Tuning a minibinder against a mycobacterial DUF1508 protein

The target, a DUF1508 domain-containing protein from Mycobacteriaceae: MYFTVTVTGDANRFPTWALYGDNHQMVAWAGEGFDSQSNATRAATAFKSGAATARYETFQDSGGSWRWRAWRSSDKVAASGESFDSRHNAERAAENVRANAPYATGP

The starting minibinder, 89 residues long: NKAEGLSKKELEKIKKKLINTLSEIYKEFGDDSIMFLPKMESLIEGFFKTKDPKEQDKYLNALVYASKKARKKFGDYAKRLLKLLDKLQ

Predicted starting complex, target first:
């Protein structure tokens, strides 16, 4: 796994962070844009440090696909990088991020 | 992948068309594209930056997967992305 911090291209004005698997699939992202690349980097560092102890929630979106998000207290600190066909797949994806995000390279 | 058989000029044209399509998606969908666009931009950059054919194949697979998942939301734009990516497969 590796973190990225993206700078806005023409299509996206907001820096954010993302976490990728070795196959370059997005496994997590911030769930939001930030005011700067520095703020996105700080948020990614904080998520990495707390990923093992964050609260992971799976839920079904309005389109019927399954997703996960991570919380610290009342703050959302990460979201799934994709949707899933089942709760079980979303739960496995969240557990994979919990277990491996602390050992990922970067931000 | 077919990218090894394409000229530098042909590859640059495909990259430019991919990026222009992402700009059109942002213009039409705005904040509804906030997760998809940085994902695609990062994967496009990775694909055209690496010289390792195995890494190119991984980036291309990720690009195709993300574009297929986007068809329900972005319609003909996602189909356009898939047509461009097919030139690289």
């Amino acid at each position: 796994m590796y973190f990225t911090v993206t700078v806005t291209g023409d299509a996206n004005r907001f820096p954010t962070w993302a976490l990728y698997g070795d196959n370059h699939q997005m496994v997590a992202w911030a769930g939001e844009g930030f005011d700067s690349q520095s703020n996105a980097t700080r948020a990614a560092t904080a998520f990495k440090s707390g990923a093992a102890t964050a609260r992971y929630e799976t839920f079904q979106d309005s389109g019927g696909s399954w997703r996960w998000r991570a919380w610290r207290s009342s703050d959302k600190v990460a979201a799934s990088g994709e949707s899933f066909d089942s709760r079980h797949n979303a739960e496995r994806a969240a557990e994979n991020v919990r277990a491996n995000a602390p050992y990922a390279t970067g931000p | 992948n077919k990218a090894e058989g394409l000229s530098k000029k042909e590859l640059e044209k495909i990259k430019k068309k991919l990026i222009n399509t992402l700009s059109e998606i942002y213009k039409e969908f705005g904040d509804d594209s906030i997760m998809f666009l940085p994902k695609m931009e990062s994967l496009i950059e990775g694909f055209f930056k690496t010289k390792d054919p195995k890494e190119q194949d991984k980036y291309l697979n990720a690009l195709v997967y993300a574009s297929k998942k986007a068809r329900k939301k972005f319609g003909d734009y996602a189909k356009r992305l898939l047509k461009l990516l097919d030139k690289l497969q």

The site spans several target strands and their neighboring loops. Binder helix 2 lays mostly nonpolar side chains against target F14, T16, M26 and W29. Binder helix 3 meets a more polar stretch, including target H24, Q25, E82 and S83. The structures and binding effects described here may be plausible, but all are computed and none is measured.

Each design makes one or two changes to the parent, meaning the best binder so far.

1. Q: Binder A62, in helix 3, rests against target H24. What does A62L do? A: Predicted binding is sharply reduced, and the starting design remains the parent. The binder can no longer be placed reliably, so there are no new contacts to read. Alanine's side chain is just a methyl group, and there may be no room for leucine beside the target's histidine.

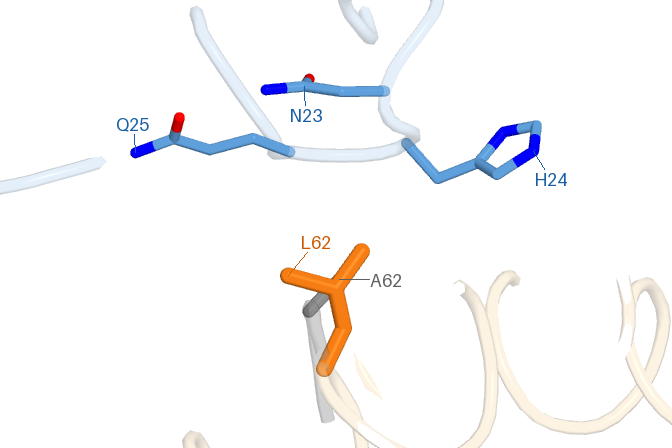
A62L near target N23, H24 and Q25, with the old side chain in gray, the new one in orange and target residues in blue. In every panel, a dashed line is a polar contact in that particular model; only those that persist from model to model count as bonds in the text.

2. Q: Binder E41, in helix 2, grazes the target loop from G9 to N12. How does E41R fare? A: It is predicted to be strongly deleterious and is dropped. Again, no dependable bound arrangement emerges. Arginine reverses the charge and lengthens the side chain, either of which could suit this loop poorly.

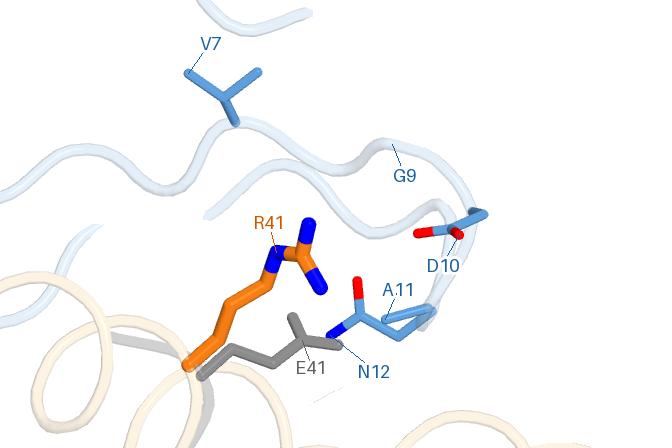
E41R beside target G9, D10, A11 and N12.

3. Q: In helix 2, binder M35 lies against target W29, while binder E41 skims the same target loop. What about M35L+E41R? A: This design is inferior by the score, and neither change is kept. The loss is smaller than with E41R alone, but the binder's placement is still uncertain, so contacts cannot explain the difference.

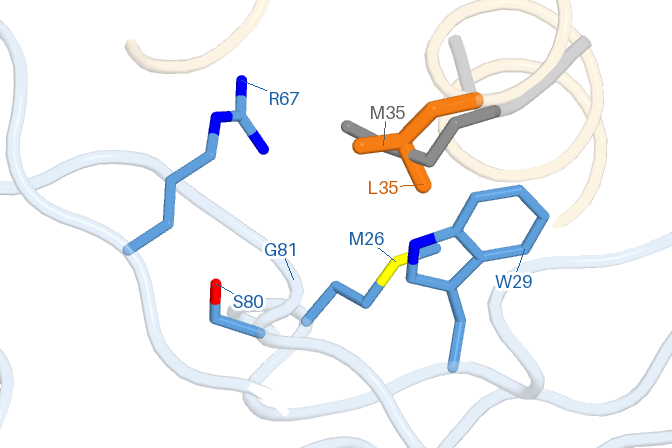
M35L with target M26, W29, S80 and G81.

4. Q: Binder I34, in helix 2, contacts target F14 and W29, and binder Y59, in helix 3, leans on target H24. What comes of I34M+Y59F? A: Predicted binding is improved, and this becomes the parent. M34 keeps both aromatic partners and also reaches target E32. F59 stays against target H24, while binder P38 loses touch with target N12. Flexible methionine may fit the aromatic patch better, or the tyrosine hydroxyl may have been a burden; the pair does not separate these possibilities.

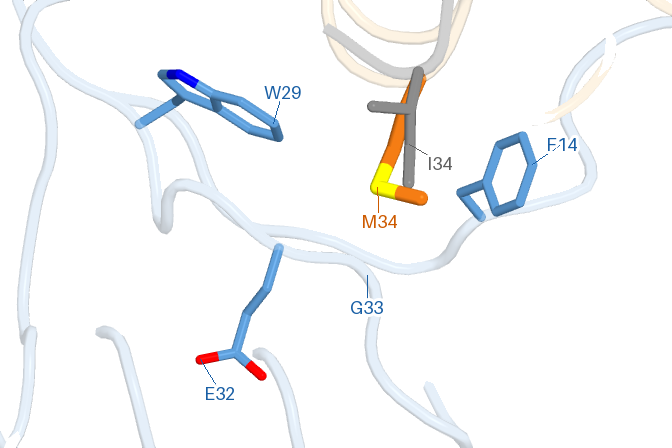
I34M among target F14, W29, E32 and G33.

5. Q: Binder N61, in helix 3, only brushes target Q25. Does N61T matter? A: The change is predicted to be neutral, so the parent stays. Threonine makes no consistent contact with the target, suggesting that this position contributes little to the interface with either residue.

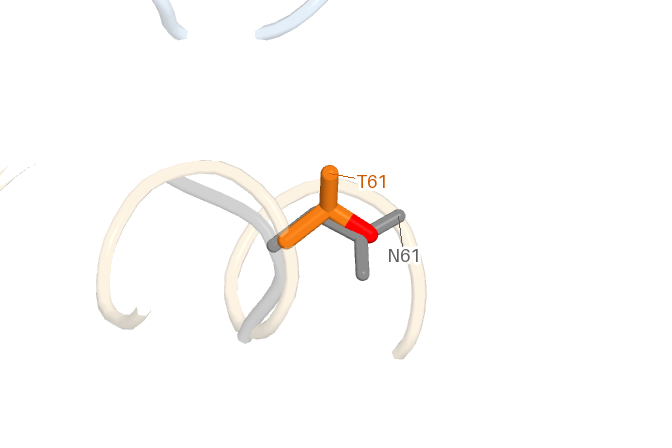
N61T, with no target residue close enough to draw.

6. Q: Binder K58, in helix 3, makes glancing contact with target D22, N23 and H24. What happens with K58L? A: Predicted binding is reduced, and lysine is retained. Leucine has the same faint contacts, so these alone do not explain the loss. A positive side chain plausibly suits this polar loop, with its acidic aspartate, better than a greasy one.

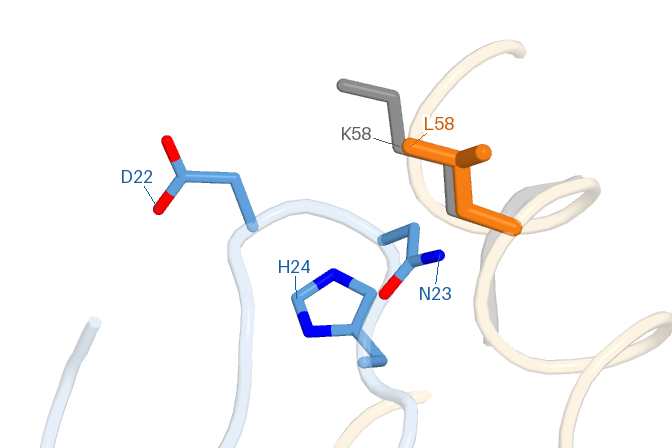
K58L alongside target D22, N23 and H24.

7. Q: Binder S42, in helix 2, is just within reach of target T4 and Y20. What is the effect of S42H? A: Predicted binding is greatly improved, and the change is carried forward. H42 hydrogen-bonds to target Y2 and nestles against target Y2, T4 and Y20. Histidine probably fills space that serine leaves empty, offering both a flat ring for the tyrosines and nitrogens for hydrogen bonding.

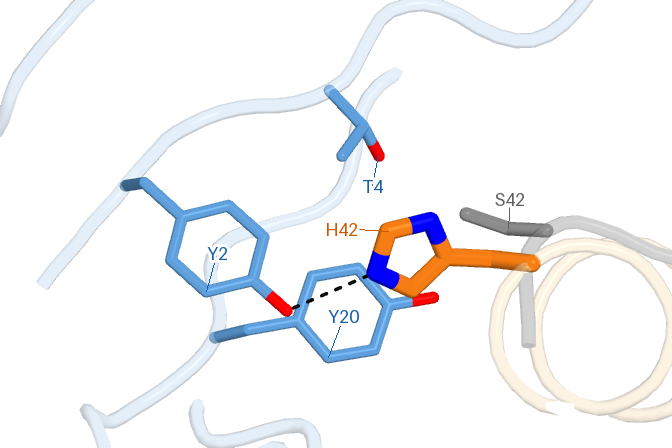
S42H with target Y2, T4 and Y20.

8. Q: Binder Y26, in helix 1, touches target N12 and R13, and binder M34 meets target F14, W29 and E32. How does Y26G+M34L compare? A: Predicted binding is essentially unchanged, and the parent stands. G26 makes a backbone hydrogen bond to target R13. L34 keeps target W29 and E32 but gives up F14, and binder H42 loses target T4. The new bond may offset the lost packing, though neither change is tested alone.

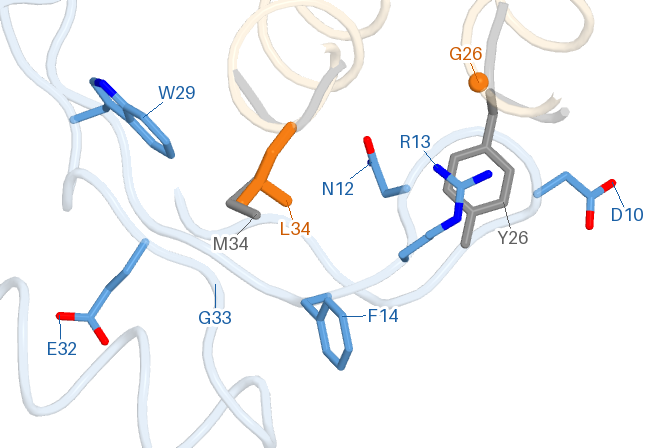
Y26G and M34L with target N12, R13, F14, W29 and E32.

9. Q: In the current parent, binder E41 forms a salt bridge with target R13, and binder F59 presses against target H24. What does E41D+F59T bring? A: The pair is predicted to be deleterious and is set aside. D41 preserves the salt bridge, but T59 hardly reaches the histidine. Losing the aromatic ring is a likely cause, although the shorter acid could contribute too.

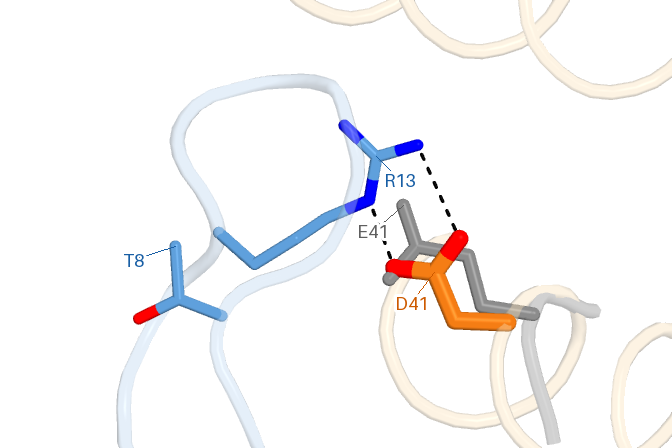
E41D next to target T8 and R13.

10. Q: Binder D31, in helix 2, lightly touches target F14. Where does D31F land? A: It is about level with the parent by the score and is not adopted. The new ring finds no lasting target partner. Placing one aromatic residue near another does not ensure that they meet.

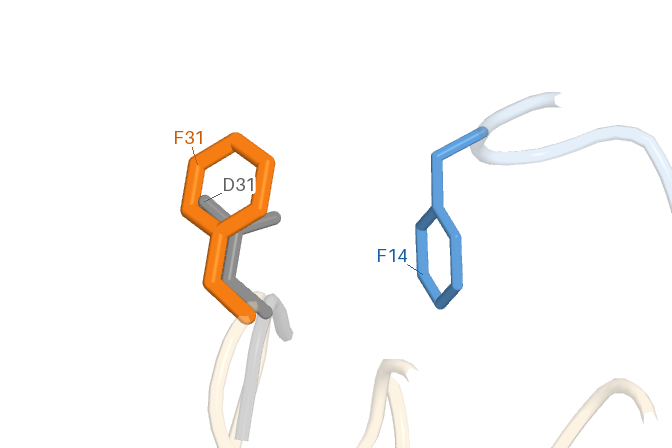
D31F and target F14.

11. Q: Binder K39, in helix 2, lies along target M26 and hydrogen-bonds to the backbone of target G81. What follows from K39M? A: The change is predicted to be beneficial and joins the parent. M39 keeps the contact with target M26 without the hydrogen bond. Meanwhile, target E82 gains packing from binder Y65 and a salt bridge from binder K69. Methionine may avoid the cost of partly burying a charge and let helix 3 settle more closely.

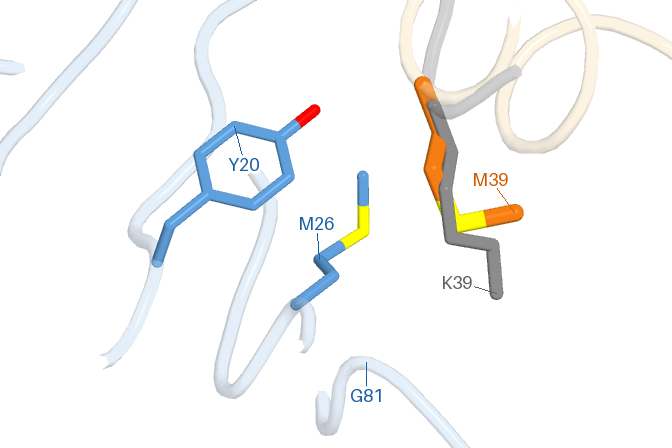
K39M near target Y20, M26 and G81.

12. Q: Binder G30, in the loop before helix 2, grazes target F14, and binder M39 contacts target M26. How does G30A+M39L perform? A: Predicted binding is reduced, so neither change stays. A30 has no stable target contact, while L39 touches target Y20 and M26. Binder E41 gains a hydrogen bond to target T8, but binder H42 and K58 lose their packing with target T4 and N23, respectively. Either change could be nudging the interface out of register.

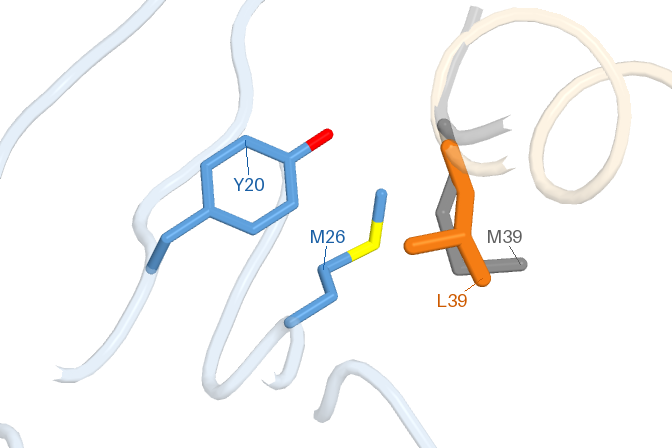
M39L beside target Y20 and M26.

13. Q: Binder P38, in helix 2, sits against target T16, and binder E55, in helix 3, hydrogen-bonds to target H24. What about P38L+E55T? A: By the score, this design is far inferior, and it is discarded. L38 reaches target T6, T16 and M26, but T55 loses hold of the histidine. Binder M34, H42 and K58 also part from target E32, T4 and N23, respectively. Leucine's bulk may wedge the surfaces apart, the missing hydrogen bond may be costly, or both.

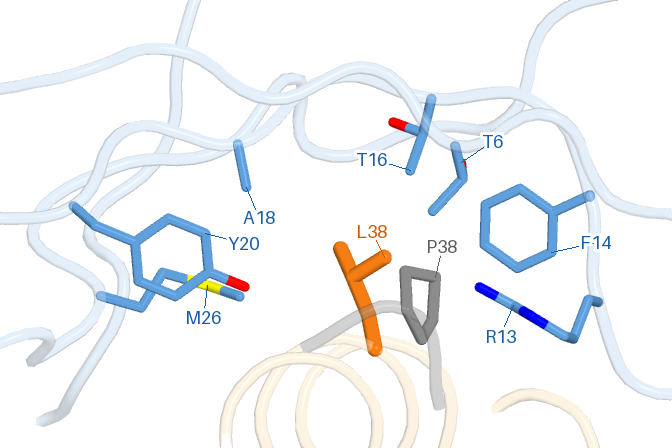
P38L with target residues including T6, T16 and M26.

14. Q: Binder loop residue G30 has only its faint contact with target F14. What does G30Y do? A: Predicted binding is reduced, and the parent is kept. Tyrosine finds no steady partner, and the binder shifts. Binder E24 gains a backbone hydrogen bond to target S62, but binder E28 comes up against target D61, another negative charge. Binder M34, P38 and H42 lose target F14, T16 and T4, respectively. The loop may need a backbone shape that glycine adopts most easily.

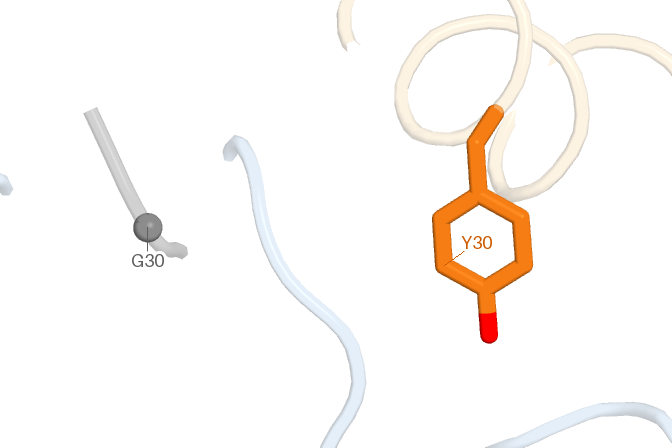
G30Y, with the old binder laid onto the new pose and no target residue near enough to draw.

15. Q: At the same glycine beside target F14, how does G30F, a ring without the hydroxyl, behave? A: It is predicted to be strongly deleterious and is not kept. F30 does not engage the target consistently, and binder P38 loses target T16. Binder E28 hydrogen-bonds to the backbone of target S62 and again crowds target D61. A distorted loop could be responsible, though the contacts do not clearly explain why this costs more than tyrosine.

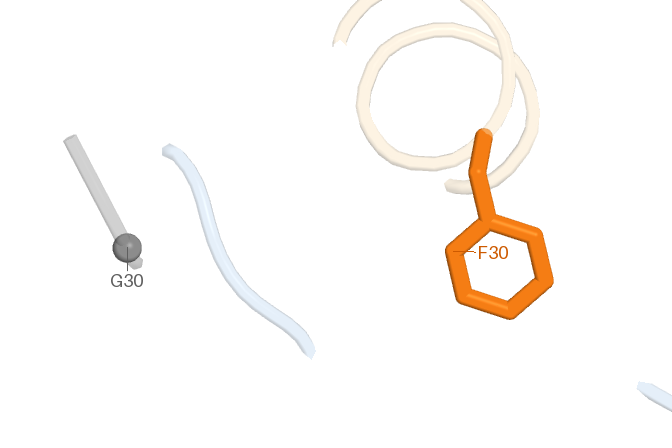
G30F, with the old binder overlaid on the new pose and no target residue in drawing range.

16. Q: And what if G30V puts a smaller, branched side chain on that glycine near target F14? A: Predicted binding is greatly reduced, so glycine stays. Valine makes no lasting target contact and the binder moves, again bringing its E28 against target D61 and S62. Binder P38 and K58 lose target T16 and N23, respectively. Trouble with such different side chains points toward backbone geometry as the cause.

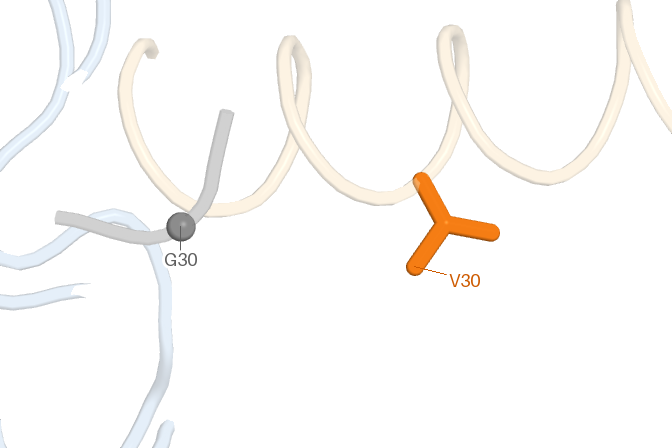
G30V, with the old binder superposed on the new pose and no target residue close enough to show.

17. Q: Binder M35, in helix 2, now touches target M26, W29 and G81. What results from M35I? A: The design is inferior by the score, and methionine remains. I35 holds target M26 and W29 but misses G81, while binder P38 trades target T16 for T6. A shorter, branched side chain probably cannot follow this surface as methionine does.

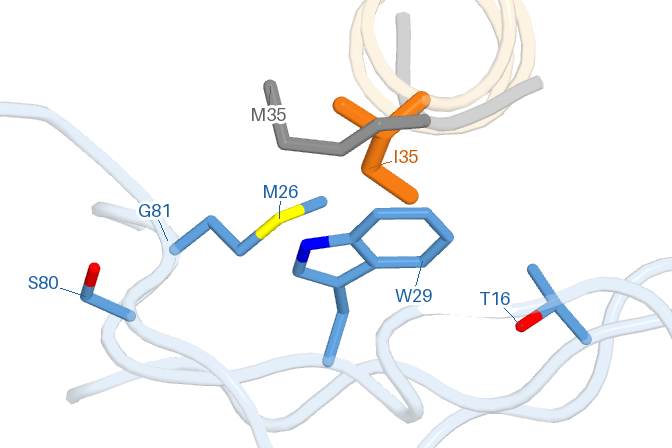
M35I among target T16, M26, W29, S80 and G81.

18. Q: Binder E55, in helix 3, makes its hydrogen bond with target H24. How does E55R turn out? A: Predicted binding is steeply reduced, and the change is rejected. Arginine has no settled target contact, and binder L43, K58 and Y65 lose packing with target H24, N23 and E82, respectively. Glutamate likely helps position the histidine loop, which would also fit the loss in the design containing E55T.

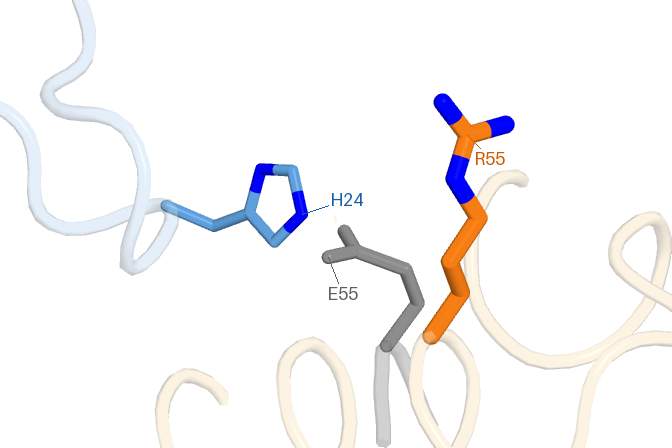
E55R near target H24.

The best design overall is design 11, which carries I34M+K39M+S42H+Y59F. Its predicted binding is greatly improved over the start, and its interface is modelled with confidence.

Its sequence: NKAEGLSKKELEKIKKKLINTLSEIYKEFGDDSMMFLPMMEHLIEGFFKTKDPKEQDKFLNALVYASKKARKKFGDYAKRLLKLLDKLQ

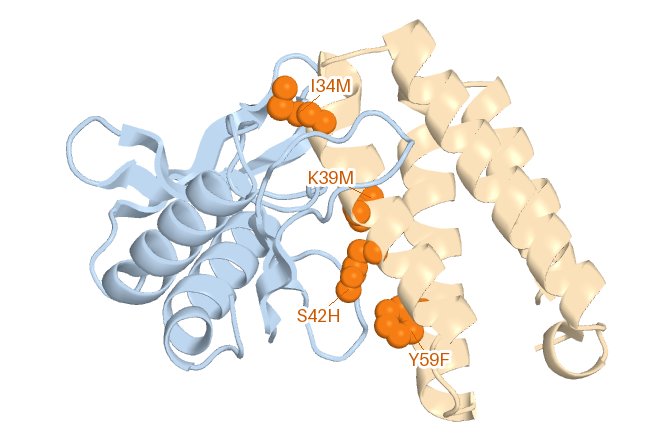
The whole final complex, with the target in pale blue, the binder in pale orange and side chains that differ from the start as orange spheres.

So what does this target want? On binder helix 2, the predictions favor flexible, nonpolar side chains: methionines at 34, 35 and 39, which together cover target F14, M26 and W29. They strongly favor histidine over serine at binder position 42, where a ring that can hydrogen-bond meets target Y2, T4 and Y20. Compact binder P38 sits against target T16.

Target H24 is the other focus. The favored binder surrounds it with nonpolar L43, hydrogen-bonding E55, aromatic F59 and small A62. Further along, binder Y65 and K69 supply hydrogen bonds and a salt bridge to the target's E82 and S83 loop. At the edges, the predictions prefer an acid at binder position 41, near target A11 and R13, and lysine at 58, near target D22 and N23.

The predictions argue against reversing the charge at binder position 41 or 55, putting leucine at 58 or 62, using isoleucine at 35, and replacing the loop glycine at 30. That glycine scarcely meets the target, yet every design without it has reduced predicted binding, probably because it helps the rest of the binder sit in place.